Mutating a nanobody against a peptidase C39-like domain

The nanobody covers a patch of strands and a neighbouring helix, where charged side chains mingle with hydrophobic ones, on a peptidase C39-like domain-containing protein from Verrucomicrobiota. All structures and binding effects here are computed estimates, and none has been tested by experiment.

Target: MTNDPLTPSQADRKRTLRLALLCIAFTICGSLGYHFYDHWQTRKRAEAEWSRLGPLEPSGGSFQRPRLELDVPLFRQADDRWRNDKLGNTPATLGAEGCAVASAAMVLASYGIDTDPGRLNKLVTDANGYEGQGWLDWDKAAEVTGNIARKVYEDDPSYKLIDQNLARKNPVIVRLRTESGITHFVVIAGKDGLDYLTRDPGAGAAKGLYPLKEFGSKIEKLRFYEKVK

Starting nanobody: QVQLQESGGGLVQAGGSLRLSCAASRSNVTIYKMNWYRQPPGMQRELVATIRSSGSIKYADSVKGRFTISRDRARNTVYLQMNSLKPEDTGVYYCNARGVRVETLRSEDYWGQGTQVTVSS

Here is the predicted structure of the unmutated complex.
């Protein structure tokens, strides 16, 4: 009844088990190799995206924990003290179109400069620091406040540049665009996880420090200063 | 420190073509813009072409349609393809890079040594 030597059927089953185990081993090795390759490729793509200069999603870059909040004052461009002031020699008002000078004032004030959007706008206006239809000369804004700050950058953003500034506790100014195509400037003043946190001098001022993704725009351009004094 | 090395200059007859190359060394500088300038004999250096890291390109009016700037990211090299060359294109061609140094977040400006381009009639 018992077959101590293997019968032909038992030998076939033992060979089938060996073949099945070899197939399982090949499958496991292939799966591990694919997972390692996939991990390596994913990391390489993430590093390339972190360094890439160009339009950015409003969340990304390095993962930030704990929540980072920079001490940047909030100035509303529509504050009654300055909302009706003209931008240079243009019909544009600070309240309607002054997001750039208000954002500059917030960064400069964060450096300890005693200024606000109204006073900065007057200084920039008197120094002919507006171009075209009221486009702020970002160098002029630093110059008229005593060269305590210097413009370092005014070009395409990268997560690397933004994250490196935040790591140094340095706020940055970014250009956004509404769905209607109107440009808007805000200050990135923090990060939580992948979410950049912004001080918005426009309608978003009522939100305080809020996730930039709630504005619903890519980051188109980047400006940042350094404090030199 | 970014080091820029130009190559590909030389003597060519009017209507001919040259391809200039600018190889950039690896560094801790985030290069966001690469330019080609030229200095004609007895004249000031002038911008010829710009390529931003985003891929945005601009040309001087005098070279539009004849010159093409391009980049090979893998070789960290920028090219200037110059077609339909004229005697007025004669000069020293300089590669220029603008970047931000990661350690200081300071803007920096780098120049190559230049390569001579001579276009004979």

Numbering runs sequentially along each chain, without an antibody scheme. Every mutation is in the binder, and each mutant is compared with the working design, the best so far.

What does S107D do in CDR3, where serine packs against the target's V152? Result: predicted affinity falls. The mutant has no reliable pose, but a charge probably sits poorly against valine.

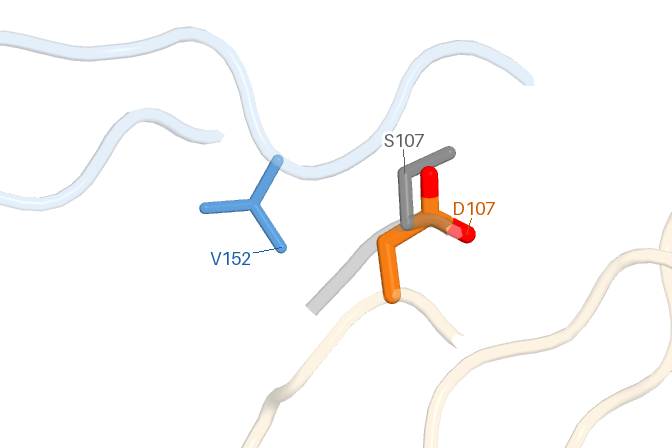
S107D near target V152, with the old side chain gray, the new one orange and target residues blue. Each close-up shows one of several predicted models, with close polar atoms joined by dashes; the text counts only contacts that most of the models share.

How about S54F with L105E? S54, in CDR2, hydrogen-bonds to target D156, and L105, in CDR3, lies against Q164, N165 and R168 of the target helix. Result: the pair is predicted to bind far worse. Its placement is uncertain, and either the lost hydroxyl or the lost hydrophobic packing could be responsible.

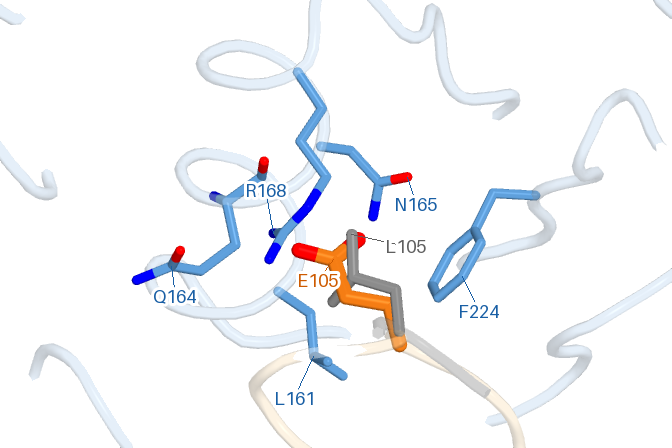
L105E, overlaid on the earlier pose, near target Q164, N165 and R168.

What happens with Y32T in CDR1, where tyrosine rests on the target's Y153 and D155? Result: the mutant underperforms in silico. No dependable pose emerges; threonine may be too short to replace the ring.

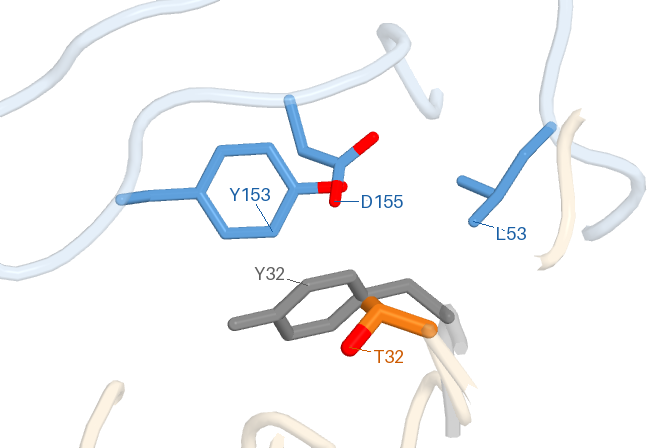
Y32T near target Y153 and D155.

And Y32K, which puts a long, positive side chain where that ring meets Y153 and D155? Result: this is expected to be a much weaker binder. The pose is unresolved, but any attraction to D155 seems a poor substitute for aromatic packing.

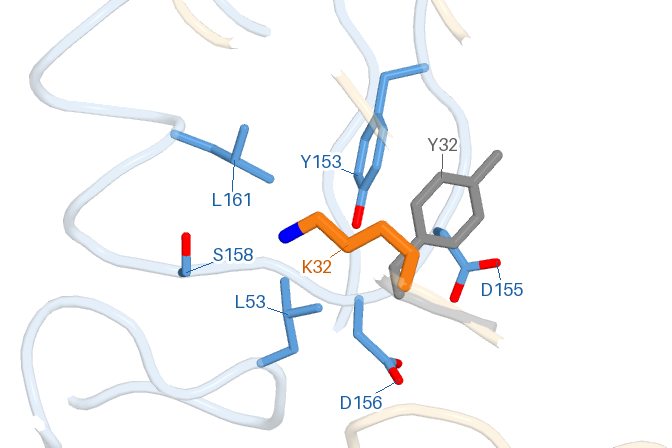
Y32K, overlaid on the earlier pose, near target Y153, D155 and D156.

What about L105Y, exchanging the leucine on target Q164, N165 and R168 for an aromatic residue? Result: predicted affinity falls sharply. Without a trustworthy pose, we can only infer that this spot suits leucine's size and shape.

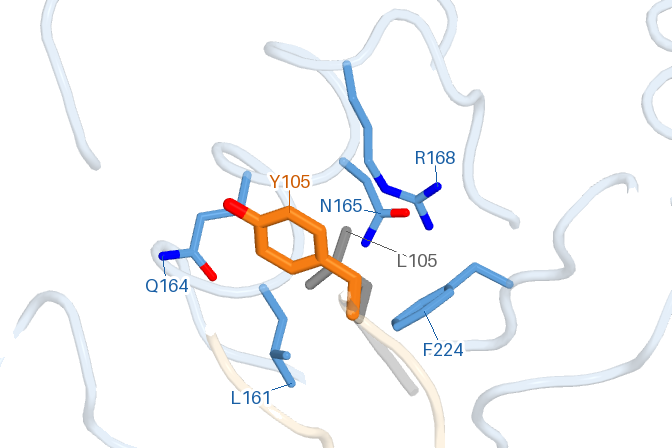
L105Y near target Q164, N165 and R168.

What does the charge reversal E108R do at a CDR3 position with no steady target contact? Result: it is predicted to impair binding severely. The mutant cannot be placed with confidence, and contacts do not explain the loss.

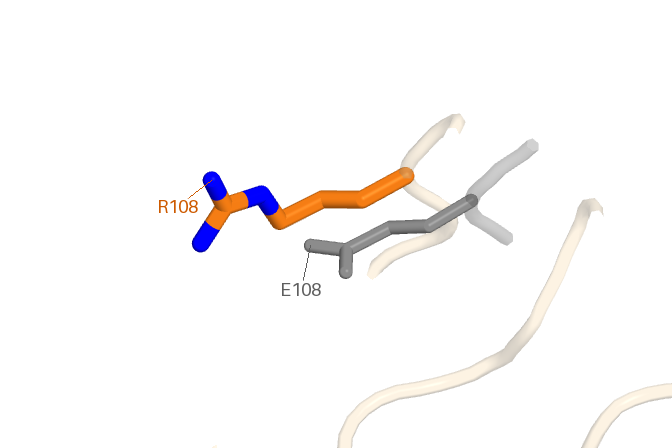
E108R, with no target residue close enough to be drawn.

How does Y32D fare, replacing the ring on target Y153 and D155 with an acid? Result: it is predicted to bind much worse. The pose is again uncertain; aspartate presumably gives up packing and may also repel D155.

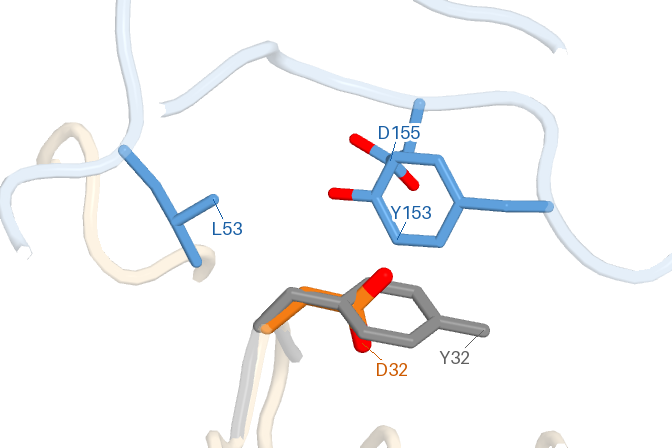
Y32D, overlaid on the earlier pose, near target Y153 and D155.

How does Y32W fare, offering Y153 and D155 a larger ring? Result: predicted affinity rises, and this becomes the working design. Tryptophan packs along target Y153, E154 and D155 and hydrogen-bonds to the backbone of V152. The pose shifts: binder R52 moves its salt bridge from D155 to E154 and approaches the like-charged K151, while binder S54 gains a backbone hydrogen bond to D155. Binder S53 leaves target L53, and binder V100 leaves Y153. Taken together, the substitutions at position 32 suggest that this strand favors a broad aromatic surface.

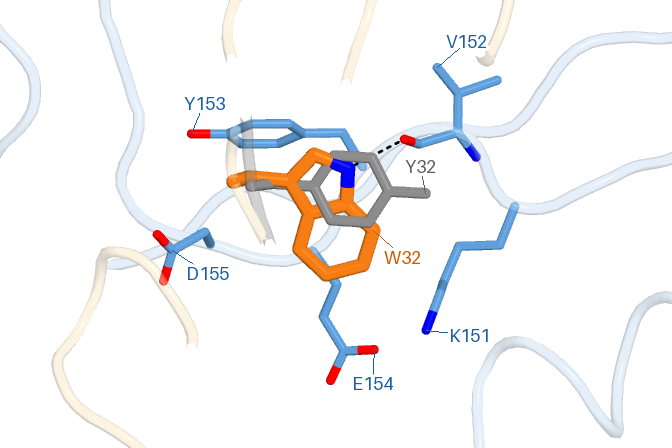
Y32W near target K151 through D155, with the old binder overlaid on the new pose.

What follows from S53N in CDR2, where serine now makes a backbone hydrogen bond with target D155? Result: the mutant is expected to be a much stronger binder, and it is carried forward. Asparagine keeps that bond, and binder V100 returns to target Y153. The binder may be better seated, though these contacts hardly explain so large a gain.

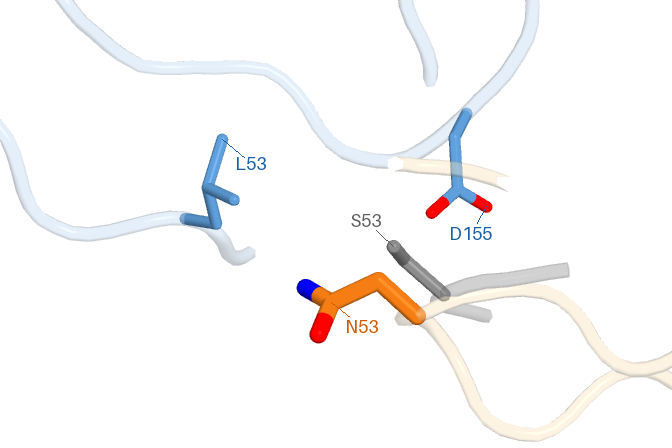
S53N near target L53 and D155.

What about S54K with V102N? S54 hydrogen-bonds to target D155, and V102, in CDR3, packs on K160 of the target helix. Result: predicted affinity drops steeply. K54 merely rests against D156, and N102 only grazes Q164. Binder R98 gains a salt bridge to D139, and N53 rearranges its contact with D155. Losing either the serine's bonds or the K160 contact could account for the drop.

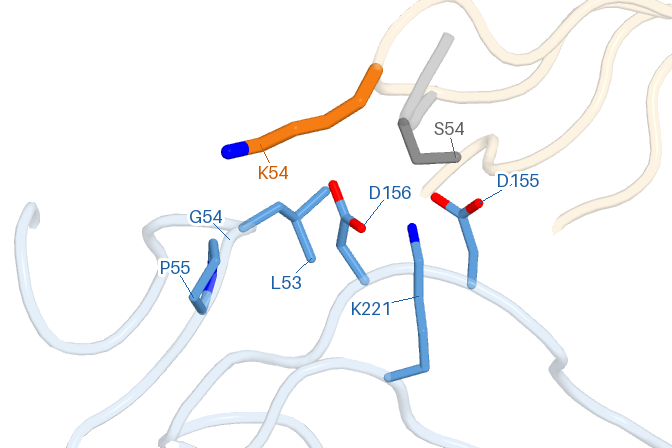
S54K near target D155, D156 and K221.

What does V102Y do in place of the valine against target K160? Result: predicted binding is about the same, and the working design stays. Tyrosine also packs on K160, so extra bulk appears tolerated but unrewarded.

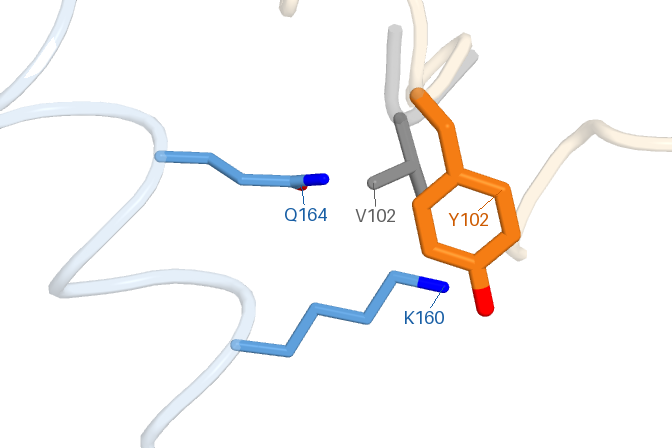
V102Y near target K160 and Q164.

How about S54N, another polar side chain where serine bonds to target D155? Result: it underperforms badly in silico. Asparagine retains the hydrogen bonds, but binder R52 loses its packing on E154 and D155 and its bond to the E154 backbone. Every mutant with a larger residue at 54 fares poorly, suggesting that bulk here disturbs CDR2.

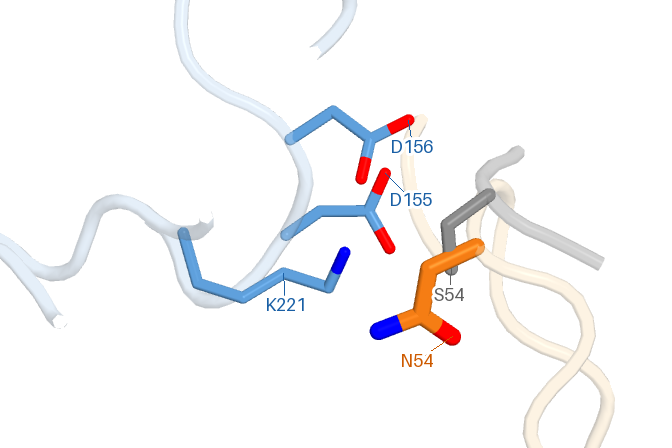
S54N near target D155, D156 and K221.

What happens with R98Y and T104Y together in CDR3? R98 hydrogen-bonds to the backbone of target K151, while T104 just brushes R168. Result: the pair is predicted to bind worse. Y98 finds no lasting contact, and Y104 remains peripheral. Binder T30 and N53 settle on target L53, but N53 loses its backbone bond to D155. The missing arginine bond is a plausible cause, though the mutations are not separated.

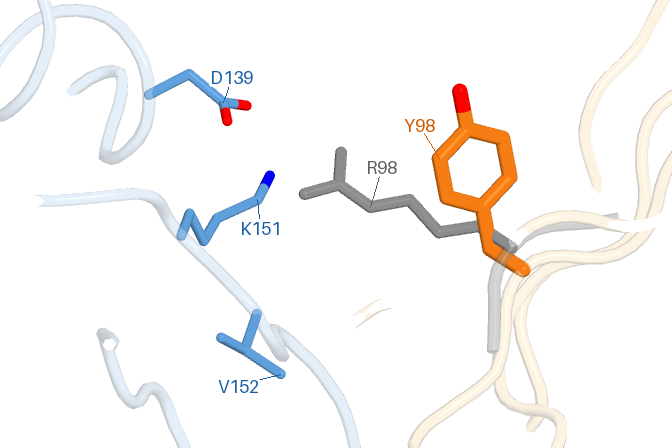
R98Y near target D139, K151 and V152.

And T30L with V102E? T30, in CDR1, scarcely reaches target L53, and V102 packs on K160. Result: the pair outperforms in silico and becomes the working design. L30 packs on target L161, and E102 forms a salt bridge with K160. Binder W32 adds packing on K151, while S107 meets R150 and makes a backbone hydrogen bond with E226. Hydrophobic contact and charge pairing are both plausible contributors, and neither can be credited alone.

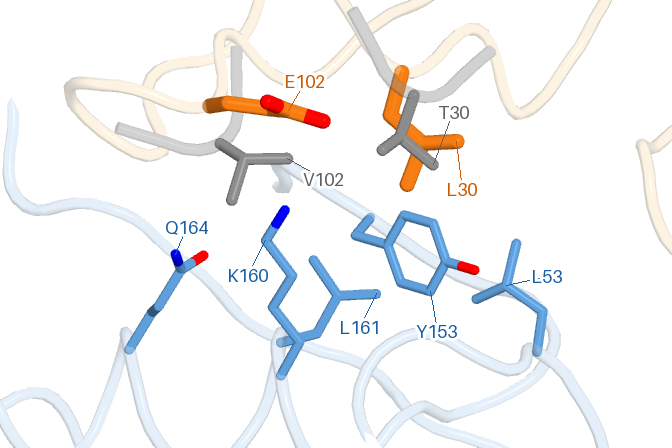
V102E and T30L near target L53, Y153, K160 and L161.

What does R98P do to a position whose arginine bonds to the target's K151 backbone? Result: predicted affinity falls. Proline makes no steady contact and, like tyrosine earlier, does not replace that bond, which probably helps anchor CDR3.

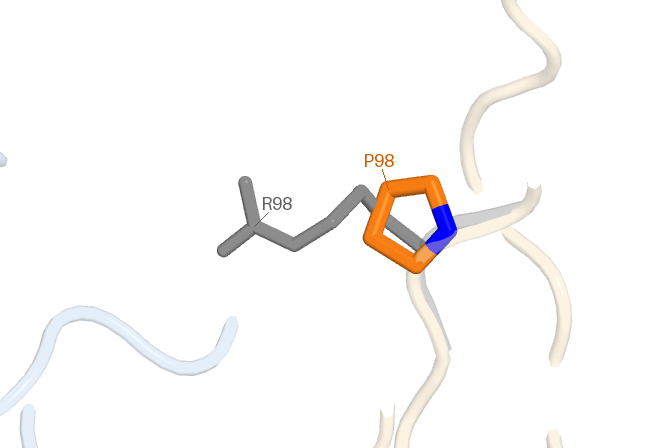
R98P, with the old binder overlaid on the new pose and no target residue close enough to be drawn.

What about K58P in CDR2, where lysine forms a salt bridge with target E131? Result: the mutation is predicted to impair binding. The bridge disappears, and binder R52 stops packing on E154. Both the lost charge and proline's backbone constraint may contribute.

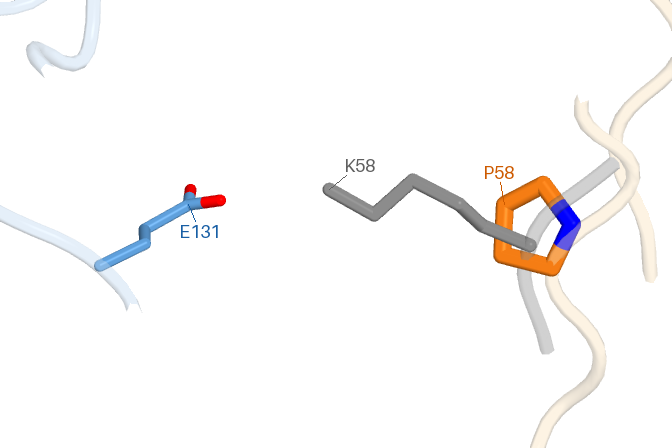
K58P near target E131.

The best design overall carries T30L, Y32W, S53N and V102E. It is predicted to bind far better than the start, with a confidently modelled interface.

Final nanobody: QVQLQESGGGLVQAGGSLRLSCAASRSNVLIWKMNWYRQPPGMQRELVATIRNSGSIKYADSVKGRFTISRDRARNTVYLQMNSLKPEDTGVYYCNARGVREETLRSEDYWGQGTQVTVSS

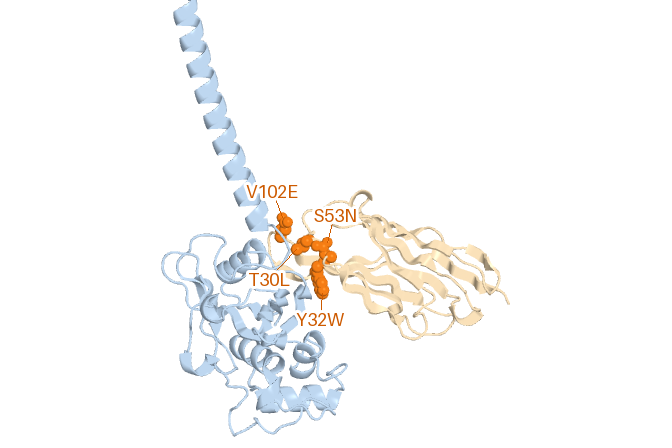
The final complex, with the target pale blue, the binder pale orange and side chains that differ from the start as orange spheres.

So what does this target want? Along its stretch from K151 to D155, the predictions favor tryptophan at binder position 32, asparagine at 53, a small serine at 54 and an arginine at 98 that reaches the backbone. On the target helix they favor leucine at 105 and, as a pair, leucine at 30 against L161 with glutamate at 102 against K160. In the modelled complex, binder V100 packs on V152, Y153 and F224, while binder R52, K58 and R106 form salt bridges with target E154, E131 and E226, respectively.

The predictions argue against small or charged residues at 32, bulk at 54, tyrosine at 105, aspartate at 107 and proline at 58 or 98. They also favor keeping the binder's E108, even though it makes no steady contact with the target.